# Tuning a nanobody against a DUF370 domain-containing protein

The target, a DUF370 domain-containing protein from Tissierellia: MLIHIGDNISIEEKDIIVILNKKTVDESKINSAYIDYLIKNNYLVNNVDEINTYIISKTRNTKSKNKNKKKDLIKLYVSNISSNSLLKRSKGLDRREKYGQ

The starting nanobody, numbered sequentially along its chain: QVQLQESGGGLVQAGGSLRLSCAVSGSIFSDSLMGWYRQAPGKQREFVASINRAGKPNYRDSVKGRFTISRDNAKNTVYLQMNSLKPEDTAVYYCNALHYTKGGGPRFSNYWGQGTQVTVSS

The two are predicted to dock like this:
């Protein structure tokens, strides 16, 4: 299932590691440091006029057996769509897989 | 004072090529995620391509293989080479810089160009 995050960008739900509210990140030293680390290490891939949500994804390369290539496939996205709106779509599928099988 | 100036737009027949340039004044270019966005009349703006400080590109799926983003840090310029143009690529193309600044957490300055018209005739 594709999750649309704005500016006609879509991410496969299975590739999403976490969706973080920007305000909550700003109030957390641990999460702020992690987002800062991702930006400094060139994982950020897009921009929006107002950042409300961070989305961290990994893209799986099935041709590679090397775990270091998995680290190279991490992407940080930003979105003006609220984390609650994005999570509701993810939760529908994740909830079935995680809690209800 | 930071300014982004696009150039290279114009009218081209379908199947043709254009190269967009975006020159950045000021000292922010080397530390910025650079990008191209486009907006056709009556449509929402859409992401086209980005290139990070390390030169790694990302593309929207519909332009993959036809468009190439590149950057020249010595000239403070980002480029979009557009090949195999289609009428659907007709839009105003906007250059974008997202500049990360230090400040005890993630801090961003966001800069947009004025746009350059690309028109692809059938």
């Amino acid at each position: 299932m594709l999750i649309h995050i704005g500016d006609n960008i879509s991410i496969e739900e299975k590739d999403i590691i976490v969706i973080l509210n920007k305000k909550t990140v700003d109030e957390s030293k641990i999460n702020s440091a992690y987002i800062d680390y991702l930006i400094k290490n060139n994982y950020l891939v897009n921009n929006v006029d107002e950042i409300n949500t961070y989305i961290i994804s990994k893209t799986r390369n099935t041709k590679s057996k090397n775990k270091n290539k998995k680290k190279d496939l991490i992407k940080l996205y930003v979105s003006n769509i609220s984390s609650n709106s994005l999570l509701k779509r993810s939760k529908g599928l994740d909830r079935r897989e995680k809690y209800g099988q | 004072q930071v300014q982004l100036q696009e150039s290279g737009g114009g009218l081209v027949q379908a199947g043709g090529s254009l190269r967009l340039s975006c020159a950045v004044s000021g000292s922010i270019f080397s530390d910025s995620l650079m990008g191209w966005y486009r907006q056709a009349p009556g449509k929402q703006r859409e992401f086209v391509a980005s290139i990070n400080r390390a030169g790694k590109p990302n593309y929207r799926d519909s332009v993959k293989g036809r468009f190439t983003i590149s950057r020249d840090n010595a000239k403070n310029t980002v480029y979009l080479q557009m090949n195999s143009l289609k009428p659907e690529d007709t839009a105003v193309y906007y250059c974008n810089a997202l500049h990360y600044t230090k400040g005890g957490g993630p801090r961003f300055s966001n800069y947009w160009g004025q746009g350059t018209q690309v028109t692809v005739s059938s």

All structures and effects on binding described here were computed, not measured.

## CDR3 and its neighbors

The first variant carried Y100->D in CDR3, and its predicted binding was much weaker. The tyrosine had hydrogen-bonded to the target's D36 and rested against I39 and K40. The aspartate variant could not be placed reliably, perhaps because it lost the ring and brought a negative charge close to D36.

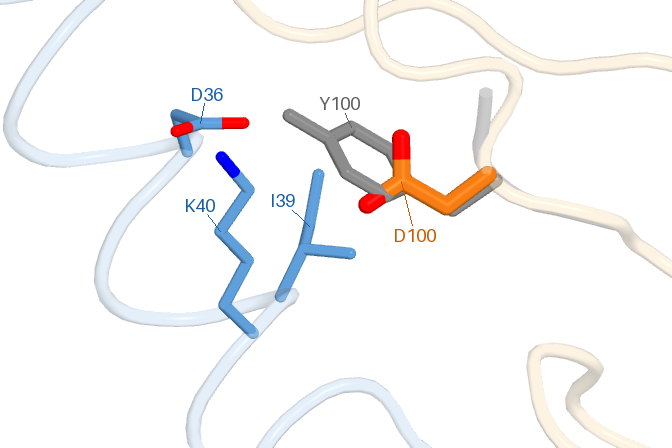
Y100->D near target D36, I39 and K40, with the old side chain gray, the new one orange and target residues blue. Throughout, dashed lines are the polar contacts of just the one model drawn; the text goes by what most predictions agree on, which may be fewer bonds.

With L98->V, also in CDR3, computed binding fell sharply. Leucine had leaned on the target's N47, and the shorter valine may not reach it, though the variant's position was too uncertain to tell.

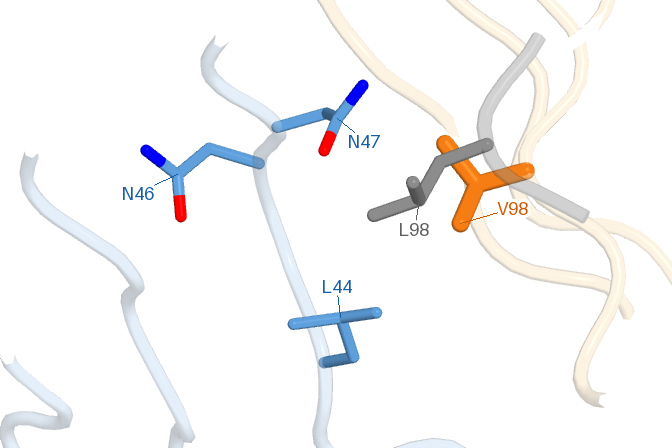
L98->V beside target L44, N46 and N47.

F108->V, further along the loop, was predicted to be very damaging. The phenylalanine had lain across the target's I39 and I51. No dependable complex emerged with valine, which probably covers too little of that hydrophobic patch.

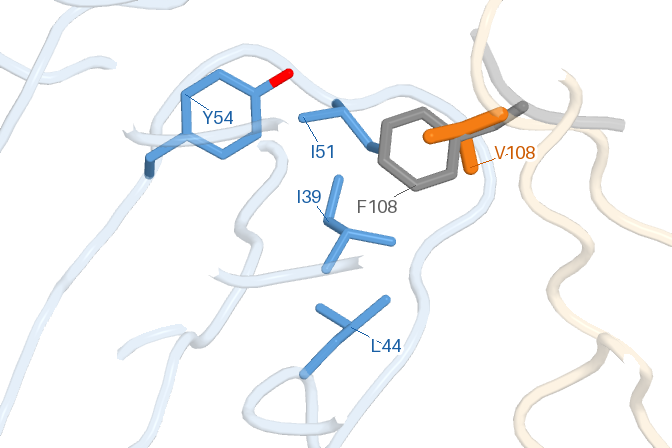
F108->V laid onto the parent's pose, with target I39, L44, I51 and Y54.

In CDR1, L33->I underperformed badly in silico. Leucine had fitted against the target's L44, V45 and N46, while the variant had no clear binding mode. Isoleucine is the same size but branches at the beta carbon, next to the backbone, so shape was the likely problem.

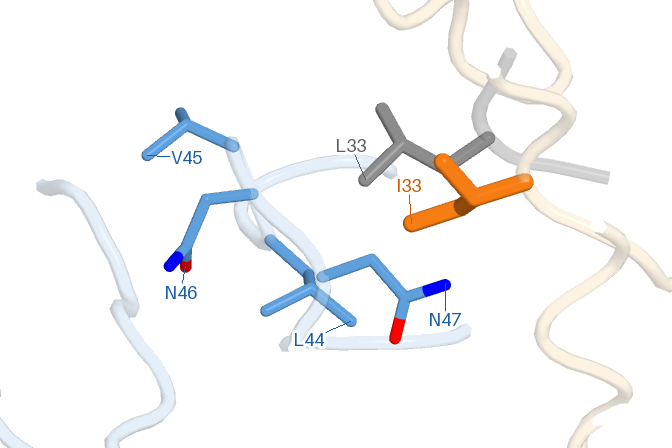
L33->I next to target L44, V45, N46 and N47.

Predicted binding dropped steeply with N96->H, at the base of CDR3. The binder's asparagine had both touched and hydrogen-bonded to the target's N47. Histidine might not reproduce that geometry, but without a trustworthy pose the cause remained open.

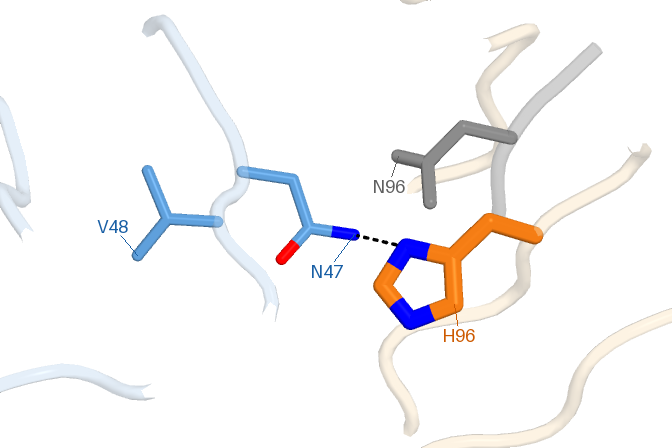
N96->H with target N47 and V48.

## CDR2 and the hydrophobic contacts

R53->P in CDR2 made predicted binding stronger. Arginine had formed hydrogen bonds to the target's N42 and the backbone of K40, whereas proline only grazed N42. The contacts do not explain the gain, although proline restricts the backbone and may have steadied the loop. This variant became the parent.

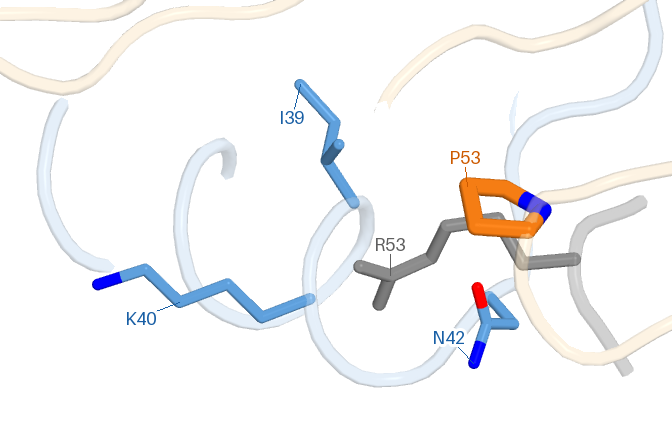
R53->P near target I39, K40 and N42.

Back in CDR3, F108->T sent computed binding far down. Where phenylalanine had covered the target's I39 and I51, threonine made no lasting contact. Together with the valine result, this suggests that a small, beta-branched side chain cannot stand in for the ring.

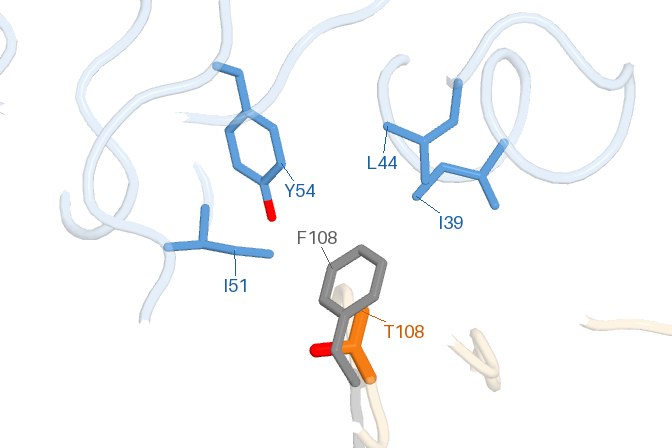
F108->T with target I39, L44, I51 and Y54.

The CDR2 change S50->P was predicted to be highly damaging. Proline still touched the target's V45 but had no hydroxyl to keep serine's hydrogen bond to that residue's backbone. The binder's Y100 gained a contact with target K40, while framework residues Y37, R45 and F47 all lost hold of target D7. The serine may help align the wider interface.

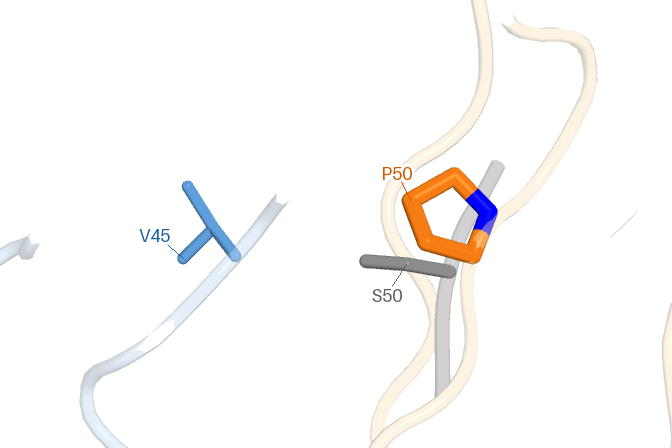
S50->P against target V45.

N58->Q, at the end of CDR2, left predicted binding about the same. The longer amide kept the contact with the target's V45 and added a hydrogen bond to K75. Bonds to a flexible lysine often bring little, since water competes for both partners. The parent kept its asparagine.

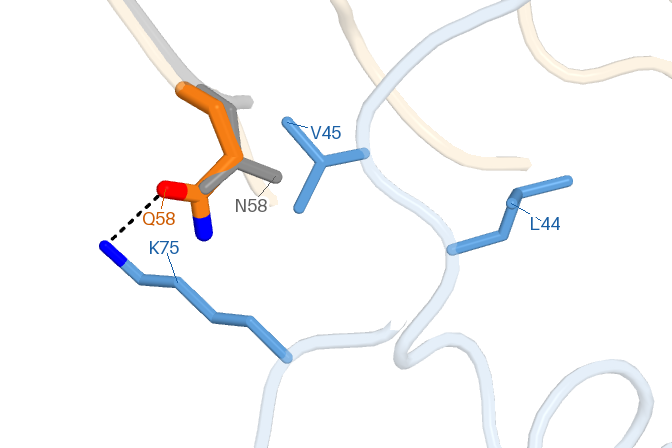
N58->Q near target L44, V45 and K75.

The L33->V variant bound far more weakly in the prediction. Leucine's contacts with the target's L44 and N46 disappeared, and valine found no stable replacement. Like isoleucine, it is beta-branched, which again pointed to leucine's shape and reach.

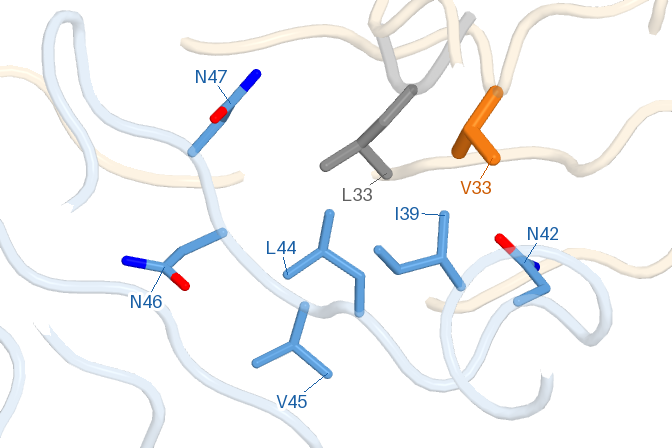
L33->V with target I39, N42 and L44 through N47.

## Facing the target's helix and N42

With P106->L in CDR3, computed binding went up. Proline had sat against S32 and I35 on a target helix, and leucine lay against I35 and D36. The larger hydrophobic side chain plausibly covered the helix better, though removing proline may also have let the loop settle. The change was carried forward.

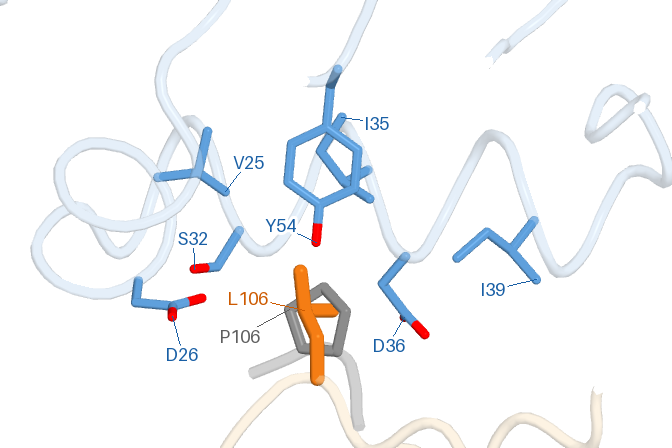
P106->L among target V25, D26, S32, I35, D36, I39 and Y54.

N52->T in CDR2 outperformed the parent in silico. Both residues touched the target's N42, but asparagine hydrogen-bonded to its backbone and threonine to its side chain. The binder's A54 traded its packing against N42 for a hydrogen bond from its own backbone, while binder N58 lost a bond to target K75 that this parent had shown. The compact threonine may have seated the loop better around N42. It joined P53 and L106 in the new parent.

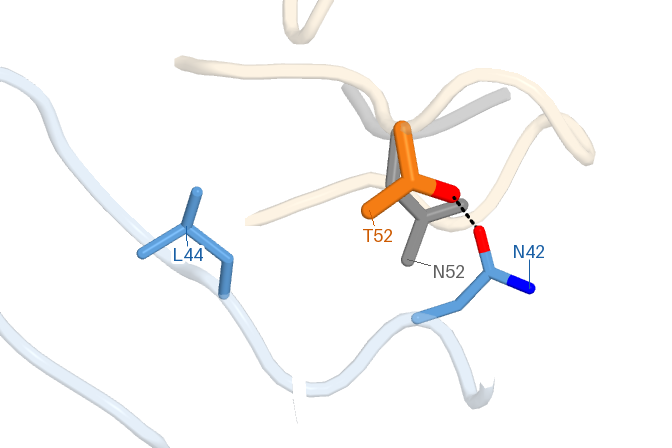
N52->T beside target N42 and L44.

Two residues along, A54->I made no real difference to computed binding. Alanine's backbone hydrogen bond to the target's N42 gave way to packing by the isoleucine side chain. The exchange appeared to be an even one, and alanine stayed.

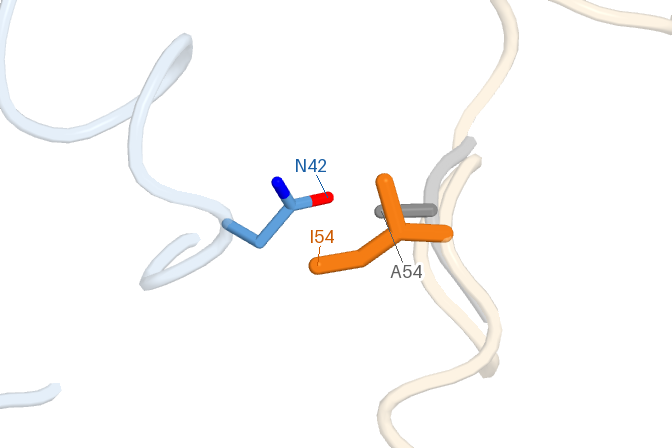
A54->I next to target N42.

## Along the target loop from N42 to D49

Predicted binding was far weaker with S50->N. Asparagine hydrogen-bonded to the backbone of the target's L44 instead of V45, and the nanobody shifted. Binder Q44 picked up target N8 and binder K56 reached N41, but L33 lost target N46, and Y37 and R45 lost D7. As with proline, replacing the serine disturbed distant contacts, suggesting that this spot needs a small hydrogen-bond donor.

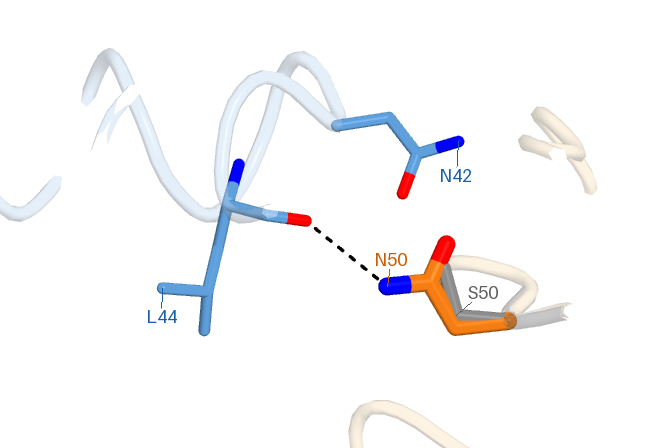
S50->N with target N42 and L44, the parent laid onto the new pose.

N96->F was predicted to be tolerated, with binding essentially unchanged. The ring still lay against the target's N47 but could not hydrogen-bond to it. The binder's N110 also switched its hydrogen bond from N47 to the backbone of target D49. So neither bulk nor a missing hydrogen bond readily explains the earlier histidine result, which came from a different parent. Asparagine was retained.

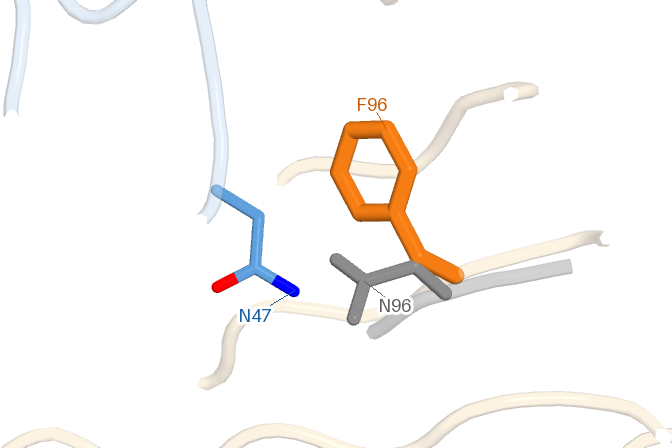
N96->F against target N47.

Tried again on the current parent, L33->I lowered computed binding drastically. Isoleucine touched the target's I39 in place of leucine's L44 and N46. In CDR3, K102 gained a salt bridge to target D36, and the backbone of L106 bonded to target K22 and D26. Meanwhile framework Y37 and R45 lost target D7, and E46 lost its hydrogen bond to N8. A poor fit at position 33 seems to have pulled the framework away from its partners.

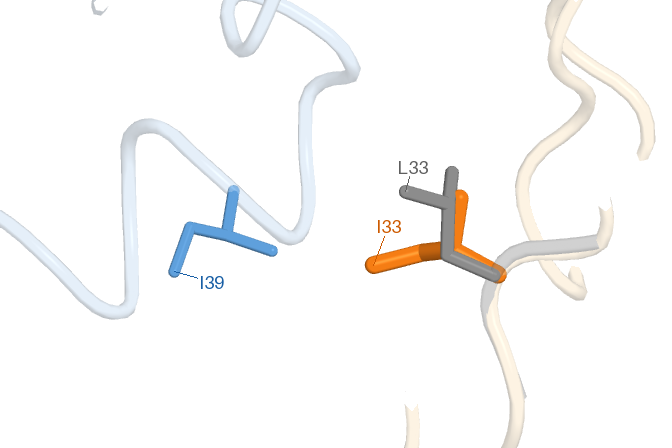
L33->I with target I39, the parent laid onto the new pose.

For K56->I in CDR2, predicted binding held level. Isoleucine kept lysine's packing against the target's N42 but lost the hydrogen bond to its backbone. New bonds from binder N58 to target K75 and from binder N110 to target D49 may have offset the loss. The change was not kept.

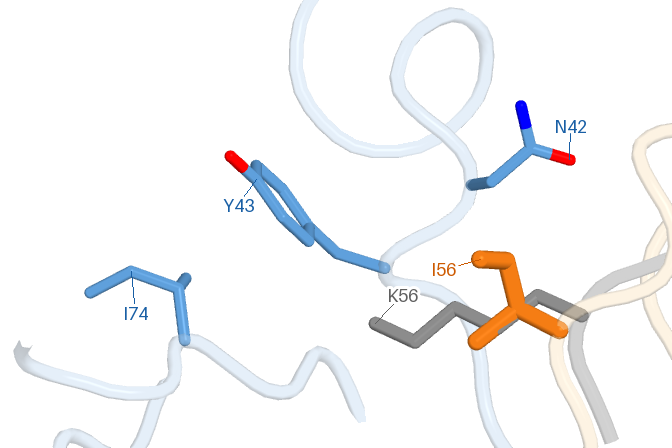
K56->I near target N42, Y43 and I74.

## The whole interface

The best design combined R53->P, P106->L and N52->T. Its predicted binding was much stronger than that of the starting nanobody, and its interface was modelled with confidence.

Its sequence: QVQLQESGGGLVQAGGSLRLSCAVSGSIFSDSLMGWYRQAPGKQREFVASITPAGKPNYRDSVKGRFTISRDNAKNTVYLQMNSLKPEDTAVYYCNALHYTKGGGLRFSNYWGQGTQVTVSS

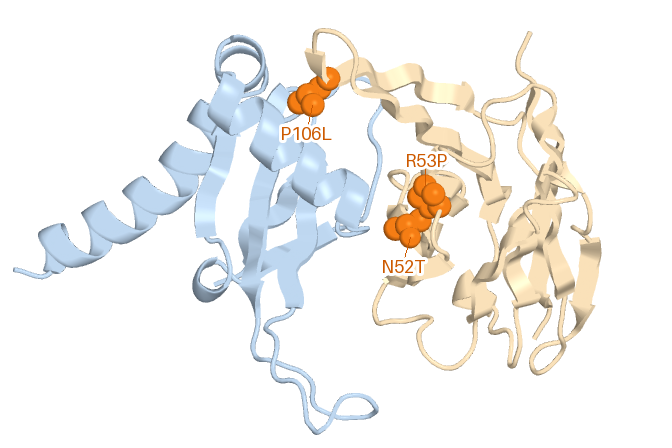
The final complex, with the target pale blue, the binder pale orange and the side chains changed from the start as orange spheres.

The predictions favor a binder that grips the target's L44 to N47 stretch with closely fitting side chains: leucine at 33 and 98, and serine at 50 for the hydrogen bond to the V45 backbone. In CDR3 they favor aromatic rings at 100, beside target D36 and I39, and at 108, over I39, I51 and Y54, with leucine at 106 along the helix. Around target N42, they prefer threonine at 52 and proline at 53.

Framework Y37, R45, E46 and F47 met the target's D7 and N8, and R45 and W112 held D49. These positions were never varied, but contacts with D7 vanished in several variants with much weaker predicted binding, so they look worth preserving. Positions 54, 56 and 58 each accepted a substitution without predicted gain, and 96 accepted phenylalanine but not histidine.

The changes to avoid, by these predictions, are beta-branched residues at 33, valine at 98, small residues at 108, aspartate at 100, and proline or asparagine at 50. An extra hydrogen bond was no guarantee of stronger computed binding, and keeping the central fit appeared to matter more.